Our nanobody covers a patch of the target made of a short strand, the loops at either end of it, and one face of a neighboring helix. The target is a dinitrogenase iron-molybdenum cofactor biosynthesis domain-containing protein from unclassified Planctomycetota. Every structure and every effect on binding here is computed, not measured.

Target sequence: MNPNDGRRRIALPLTGGRLAEHFGRCEQFVIYQTDPERGSVGPCEMVAAPPHQPGMLPGWLAEKGVDVIIARGMGPRAVREFESRGIEVVVGATDDHANTIILSYLSGDLASGGNVCDH

Starting nanobody: QVQLVESGGGSVQAGGSLRLSCAASGSTTSLHLLGWFRQAPGKEREGVAALDLLLDSTYYADSVKGRFTVSLDNAKNTVYLQMNSLKPEDTALYYCAASNYWRLGRRGPENFQYWGQGTQVTVSA

The predicted pose of the binder on its target:
């Protein structure tokens, strides 16, 4: 963890230039460099997804320095695999466009599952 | 690693129109802001128009609103500034600028990393 800089590399899986329905069946990832404390977005990069191998993505994204993956949904096994490699999983993105999703994440509005605590 | 080349400047009578073009090349897929700035002699460079690609929005200086239109052709990586109803006070060197950094509400020249060489616009009375 980079001490005190708060910067996050955030990956979104894409198919046809839009958020993929499933993170494991995507053509590409866009990786945003962000500073959530400043509300800023730095350079992004587009990388081709690796050939289809089940279970490959958490390690592959970790090697690219990804801190967060944002996906439409993800099963609990996959969530644990990402988290075991230090990658936070954010699910429930409802928009198709990566720019809209990243802005929602930075504003705290990508909270589709995070705002209710049952007591 | 982005190069910007402006074209379309020239001389025109007041009330006339010009269309500026800015061809972008290099690492353009990560750009978040595109903008047009101008600088008249003895004055500071000022923002004229901007495209915010993250917010999908456009911004204009009050002095040009309603007369100038900024647009982007993604297929050609070219940003345009259509300038209508030109006035002598629009005379300036016009610059295209780009940024791969974005912060909400920050569109001044200090937020742009890439600049063209400028194209002169001269509007005679």
């Amino acid at each position: 963890m980079n001490p005190n800089d708060g910067r996050r590399r955030i990956a979104l899986p894409l198919t046809g230039g839009r958020l993929a329905e499933h993170f494991g069946r995507c053509e590409q990832f866009v990786i945003y460099q962000t500073d959530p404390e400043r509300g800023s977005v730095g350079p992004c990069e587009m990388v081709a997804a690796p050939p289809h191998q089940p279970g490959m993505l958490p390690g592959w994204l970790a090697e690219k320095g990804v801190d967060v993956i944002i996906a439409r949904g993800m099963g609990p096994r996959a969530v644990r695999e990402f988290e075991s490699r230090g990658i936070e999983v954010v699910v429930g993105a409802t928009d198709d466009h990566a720019n809209t999703i990243i802005l929602s994440y930075l504003s705290g509005d990508l909270a589709s599952g995070g705002n209710v605590c049952d007591h | 690693q982005v190069q910007l080349v402006e074209s379309g400047g020239g001389s025109v009578q007041a009330g006339g129109s010009l269309r500026l073009s800015c061809a972008a090349s290099g690492s353009t897929t990560s750009l978040h802001l595109l903008g047009w700035f101008r600088q008249a002699p003895g004055k500071e460079r000022e923002g004229v128009a901007a495209l915010d690609l993250l917010l999908d929005s456009t911004y204009y200086a009050d002095s040009v609103k309603g007369r100038f239109t900024v647009s982007l052709d993604n297929a050609k990586n070219t940003v345009y500034l259509q300038m209508n109803s030109l006035k002598p006070e629009d005379t300036a060197l016009y610059y295209c600028a780009a940024s791969n950094y974005w912060r909400l509400g920050r569109r001044g020249p200090e937020n742009f990393q890439y600049w063209g060489q400028g194209t002169q616009v001269t509007v005679s009375a």

Numbering runs sequentially along each chain, with no antibody scheme. At the outset, the binder's CDR3 runs along target residues R38 to P43, CDR1 sits by target V41 to C44, and CDR2 meets the helix at target N99 and L103.

## Variant 1: L55Q/R103Q

We begin with L55Q/R103Q, and computed binding goes up. Binder R103 sat near target R38, positive beside positive. Glutamine removes that likely repulsion and hydrogen-bonds to the R38 backbone, while binder L104 gains a backbone hydrogen bond with target G39. Binder Q55, like the leucine before it, rests against target L103. We carry both mutations forward.

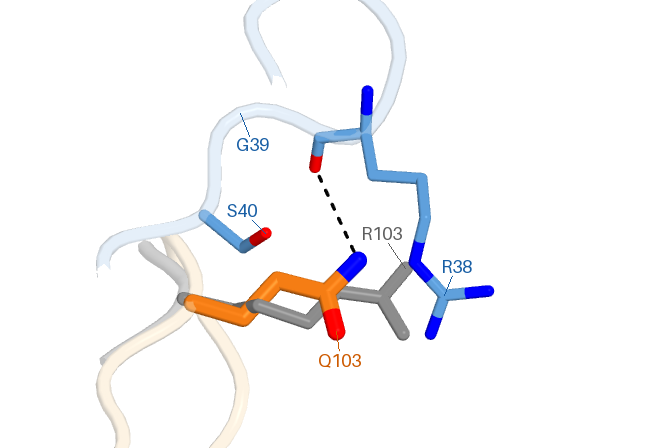
R103Q near target R38, G39 and S40, with the old side chain gray, the new one orange and target residues blue. These views use one predicted model apiece and draw its polar contacts as dashes; the text counts only contacts that most of the models share.

## Variant 2: L54V/Y101F

L54V/Y101F ranks far worse, and the binder cannot be placed reliably. Binder L54 lay against target V41, N99 and L103, while binder Y101 now hydrogen-bonds to target S40. Valine is shorter and phenylalanine lacks the hydroxyl, so either could be responsible.

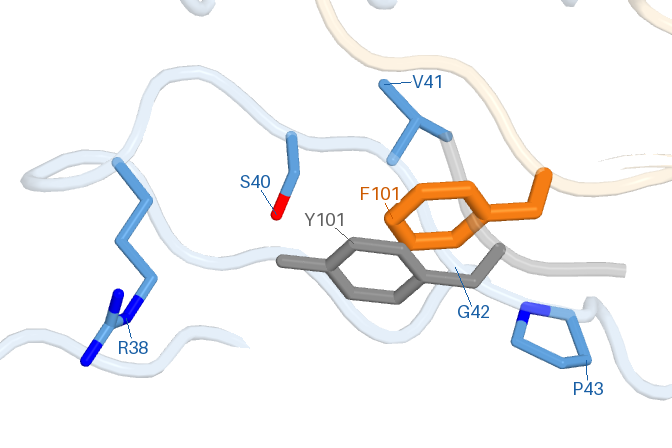
Y101F beside target R38 and S40 through P43.

## Variant 3: H32F/Q103E/L104P

With H32F/Q103E/L104P, predicted affinity is about the same. Binder F32 trades histidine's hydrogen bond to the target G42 backbone for contact with target Y32 and C44, keeping V41. Binder E103 forms a salt bridge with target R38, but P104, lacking an amide hydrogen, loses the backbone bond to target G39. Gains and losses may cancel, and we keep none of the three.

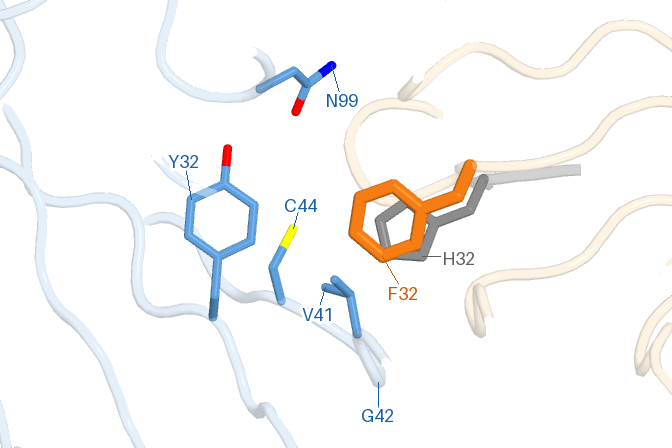
H32F among target Y32, V41, G42, C44 and N99.

## Variant 4: Y101F/W102I

The calculation strongly disfavors Y101F/W102I, finding no dependable binding position. Binder W102 paired its backbone with target V41 and laid its rings against V41 and target L103, linking strand and helix. Isoleucine probably cannot span that space, though position 101 changes too.

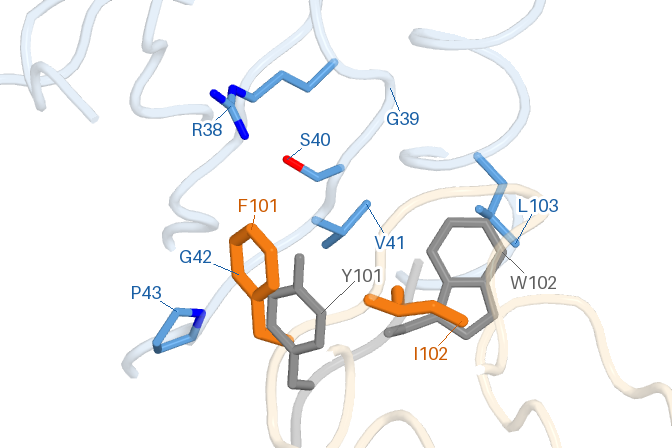
W102I and Y101F with target R38 through P43 and L103.

## Variant 5: S30A/Y101H/W102F

For S30A/Y101H/W102F, the predicted effect is strongly negative, again without a trustworthy complex. Binder S30 only grazed target C44, so suspicion falls on the smaller rings replacing binder Y101 and W102 along the strand. We cannot separate their effects.

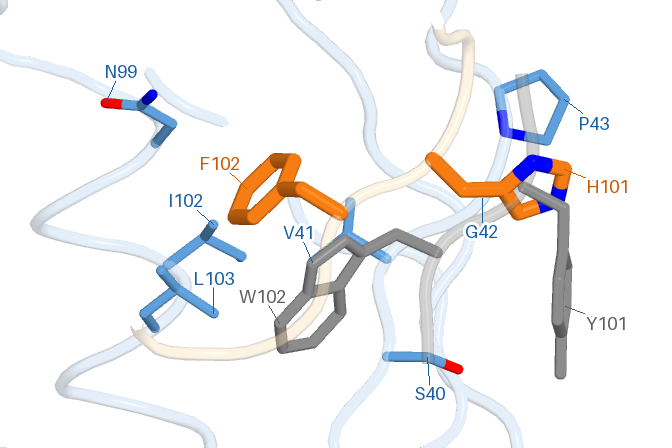
W102F and Y101H with target S40 through P43, N99, I102 and L103.

## Variant 6: L54V

L54V alone ranks far worse, leaving the binder's placement uncertain. This mutation is therefore enough to account for variant 2. Valine is short and branches close to the backbone, so it probably cannot fill leucine's place among target V41, N99 and L103.

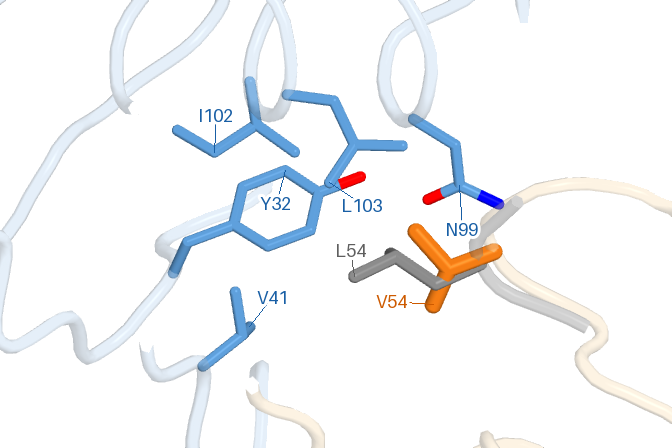
L54V laid onto the earlier design's pose, by target Y32, V41, N99, I102 and L103.

## Variant 7: L54I/Y101H/W102L

Computed binding drops sharply with L54I/Y101H/W102L, and no convincing arrangement emerges. Isoleucine branches early, like valine, and may fit poorly between target V41 and the helix. But the binder also loses Y101 and W102, so the blame stays unassigned.

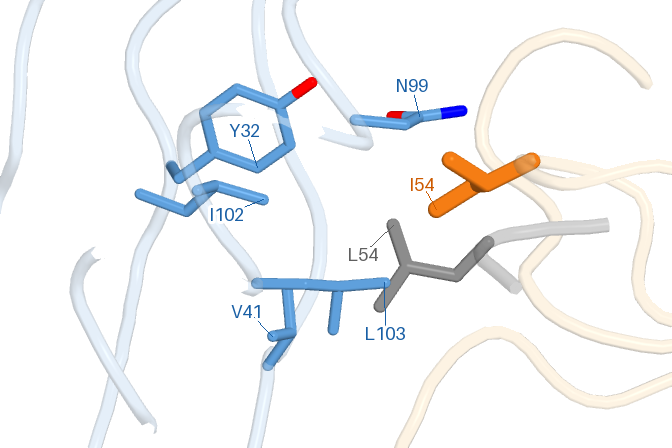
L54I laid onto the earlier design's pose, by target Y32, V41, N99, I102 and L103.

## Variant 8: Q103R

Q103R is heavily disfavored by the calculation, which no longer settles on a complex. It replaces the glutamine bonded to the target R38 backbone and restores a positive charge nearby. This suggests that R103Q drove the gain in variant 1. Repulsion may not be the whole story, since the starting design docked with this arginine.

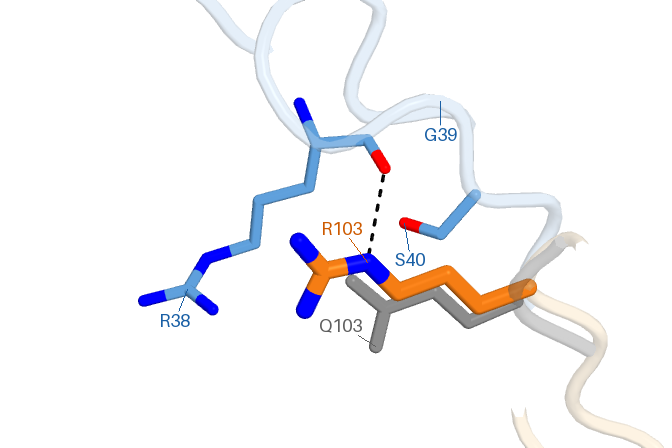
Q103R near target R38, G39 and S40.

## Variant 9: L54M

With L54M, predicted affinity is higher. Methionine keeps leucine's contacts with target V41, N99 and L103 and also reaches target Y32. Its long, flexible chain seems to suit this largely hydrophobic pocket, even though binder Q55 loosens against target L103 and binder L104 loses its bond to target G39. This becomes the best design so far.

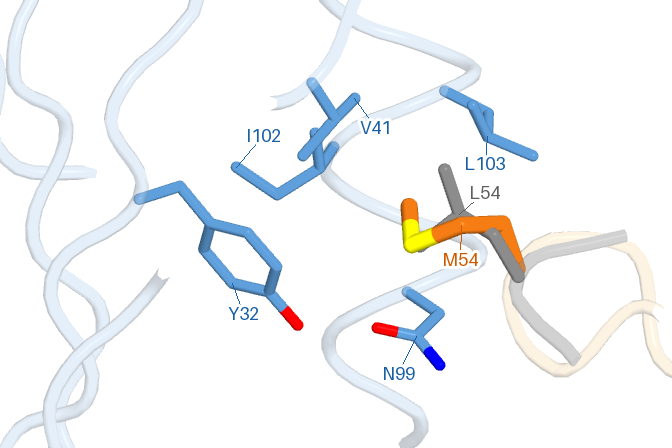
L54M among target Y32, V41, N99, I102 and L103.

## Variant 10: M54L/Q55R/Y101E

M54L/Q55R/Y101E ranks worse. Leucine gives up the reach to target Y32, and binder R55 only brushes target L103, as glutamine did. Binder E101 loses tyrosine's contact and hydrogen bond with target S40 and merely skims target V41 to P43.

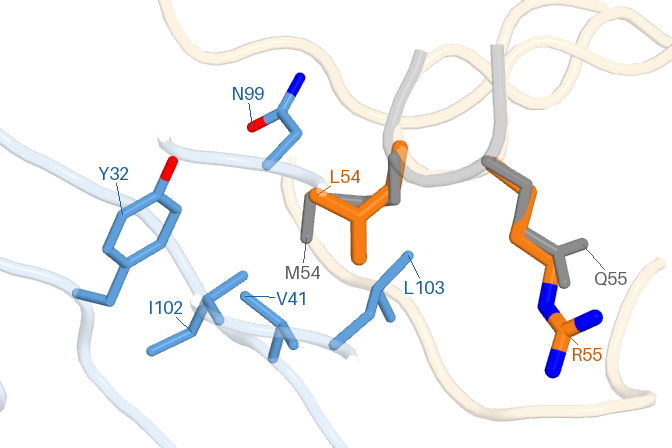
M54L and Q55R by target Y32, V41, N99, I102 and L103.

## Variant 11: L53I/Y101D/L104F

The predicted effect of L53I/Y101D/L104F is very negative, with no reliable placement. Binder L53 bonded to target N99 through its backbone, and binder L104 hardly met target G39. Swapping the Y101 ring at target S40 for a short, charged aspartate is a plausible cause, though unproven.

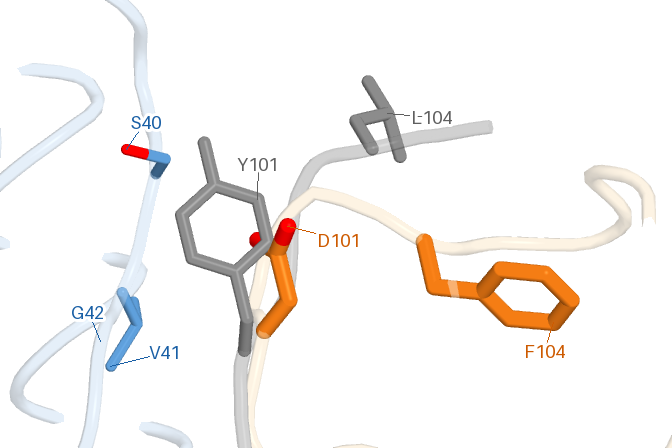
L104F and Y101D laid onto the earlier design's pose, by target S40, V41 and G42.

## Variant 12: Y101E

Y101E by itself lowers computed binding. As in variant 10, the hold on target S40 gives way to glancing contact with target V41, G42 and P43. This uncharged stretch offers glutamate no salt bridge and seems to prefer a ring.

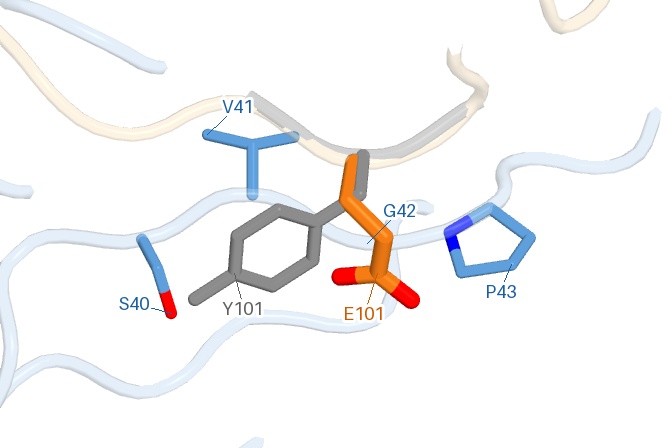
Y101E beside target S40 through P43.

## Variant 13: T28S/N100S/L104Y

The calculation favors T28S/N100S/L104Y. The mutated positions say little about why: binder 28 stays clear of the target, 100 still meets target P43, and 104 still grazes target G39. Binder Y101, however, shifts from target S40 onto G42 and P43, so CDR3 may be settling differently. All three mutations are carried forward.

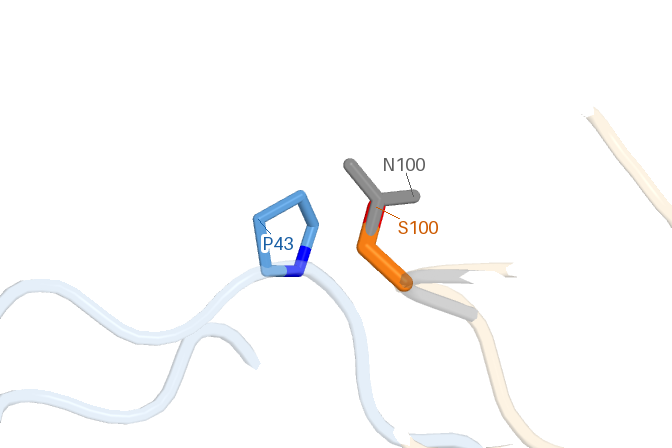
N100S next to target P43.

## Variant 14: Y101L

Predicted affinity is much lower with Y101L. Leucine touches target G42 and P43 just as tyrosine did, so the contacts do not explain the drop. Perhaps a flat ring lies better over the exposed backbone at glycine.

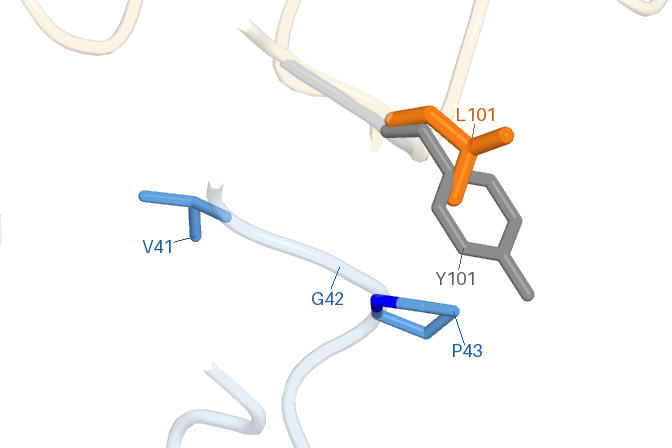
Y101L beside target V41, G42 and P43.

## Variant 15: S30I/H32F/Y101F

S30I/H32F/Y101F ranks better and becomes the best design so far. Binder I30 brings a larger hydrophobic side chain to target C44. Binder F32 again trades the bond to target G42 for contact with target Y32 and C44 alongside V41, while binder M54 shifts from target Y32 to I102. Binder F101 lies along target S40 to G42, so the hydroxyl is dispensable here. Broader hydrophobic contact may explain the gain, but no single mutation earns the credit.

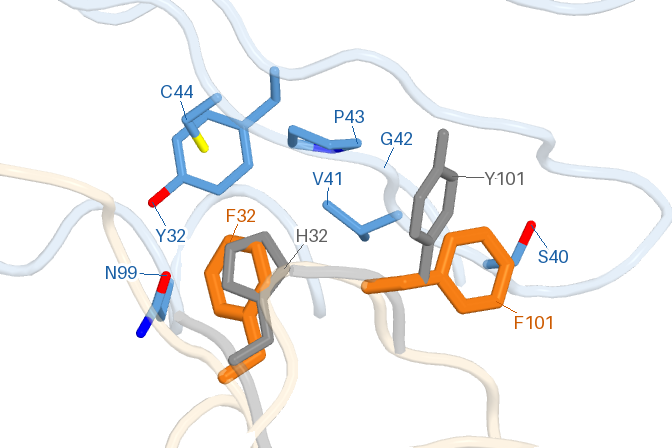
H32F and Y101F with target Y32, S40 through P43, C44 and N99.

## Variant 16: F32V

Computed binding goes down with F32V. Valine loses the ring's contacts with target Y32, V41 and C44, apparently too short to reach them. Binder M54 moves back from target I102 to Y32, and binder I30 picks up target E45, without making up the loss.

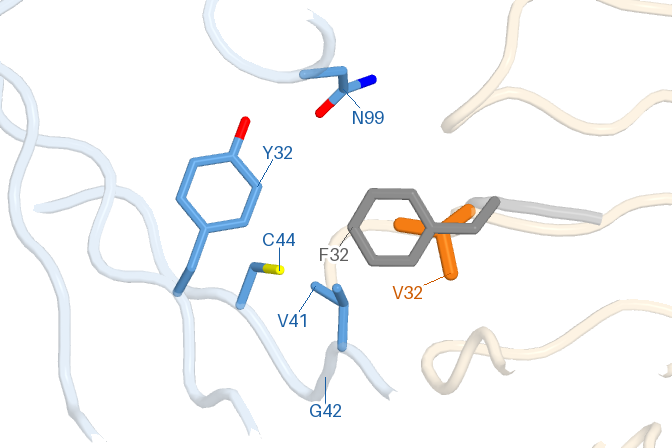
F32V among target Y32, V41, G42, C44 and N99.

## Variant 17: L53F/S100G/F101W

For L53F/S100G/F101W, the predicted effect is negative. Binder F53 keeps the backbone bond to target N99. Binder G100 only skims target V41 to P43, where serine sat against P43, and binder W101 keeps target S40 and G42 but loses V41. Either loss could matter, as could glycine's flexibility.

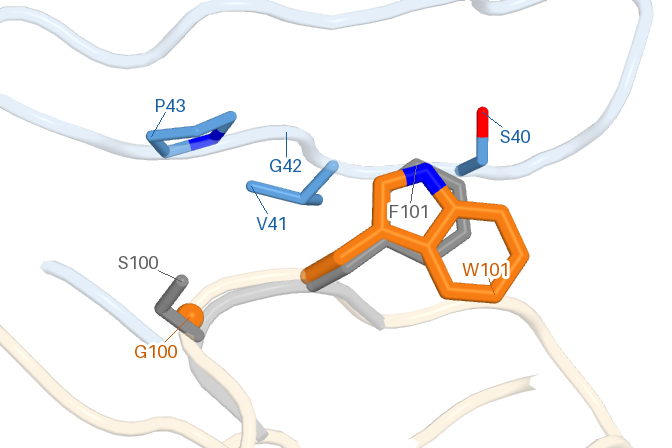
F101W and S100G along target S40 through P43.

## Variant 18: F32I

F32I ranks worse. Isoleucine holds target V41 but misses target Y32 and C44. Binder I30 again picks up target E45, and binder M54 loses target I102. Together with valine, this suggests that hydrophobicity is not enough here without the ring's reach.

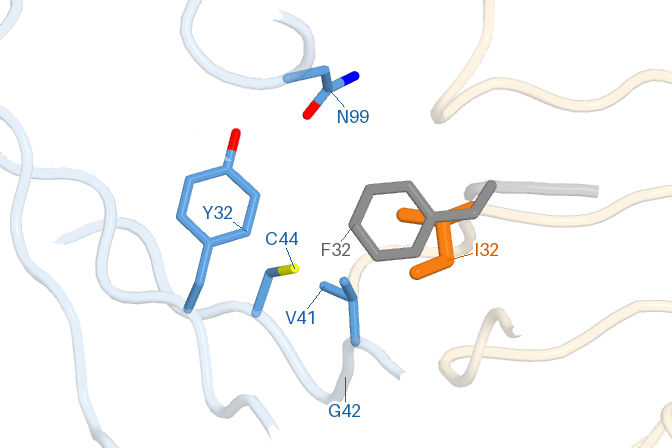
F32I among target Y32, V41, G42, C44 and N99.

## What the target wants

The best design overall is variant 15, which carries T28S/S30I/H32F/L54M/L55Q/N100S/Y101F/R103Q/L104Y. Its predicted affinity is far higher than the starting design's, and its interface is modelled with confidence.

Final nanobody: QVQLVESGGGSVQAGGSLRLSCAASGSSTILFLLGWFRQAPGKEREGVAALDLMQDSTYYADSVKGRFTVSLDNAKNTVYLQMNSLKPEDTALYYCAASSFWQYGRRGPENFQYWGQGTQVTVSA

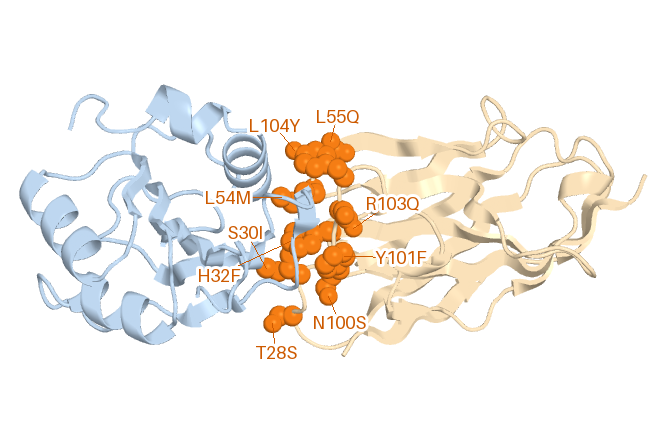
The final complex, with the target pale blue, the binder pale orange and side chains that differ from the start as orange spheres.

The predictions favor hydrophobic side chains gathered around target V41. At binder 54, that means a long, flexible methionine reaching target N99, I102 and L103. At binder 32, it means a phenylalanine spanning target Y32, V41 and C44, with binder I30 alongside. Binder W102 links strand and helix, and every variant replacing it ranks far worse, although it is never changed alone.

Along the strand, the predictions favor tyrosine or phenylalanine at binder 101 and a neutral glutamine at 103. Backbone hydrogen bonds complete the modelled interface, joining binder L53, W102 and Y104 to target N99, V41 and G39, respectively.

The choices to avoid, by these calculations, are valine at binder 54, valine or isoleucine at 32, glutamate or leucine at 101, and arginine at 103, beside the target's R38.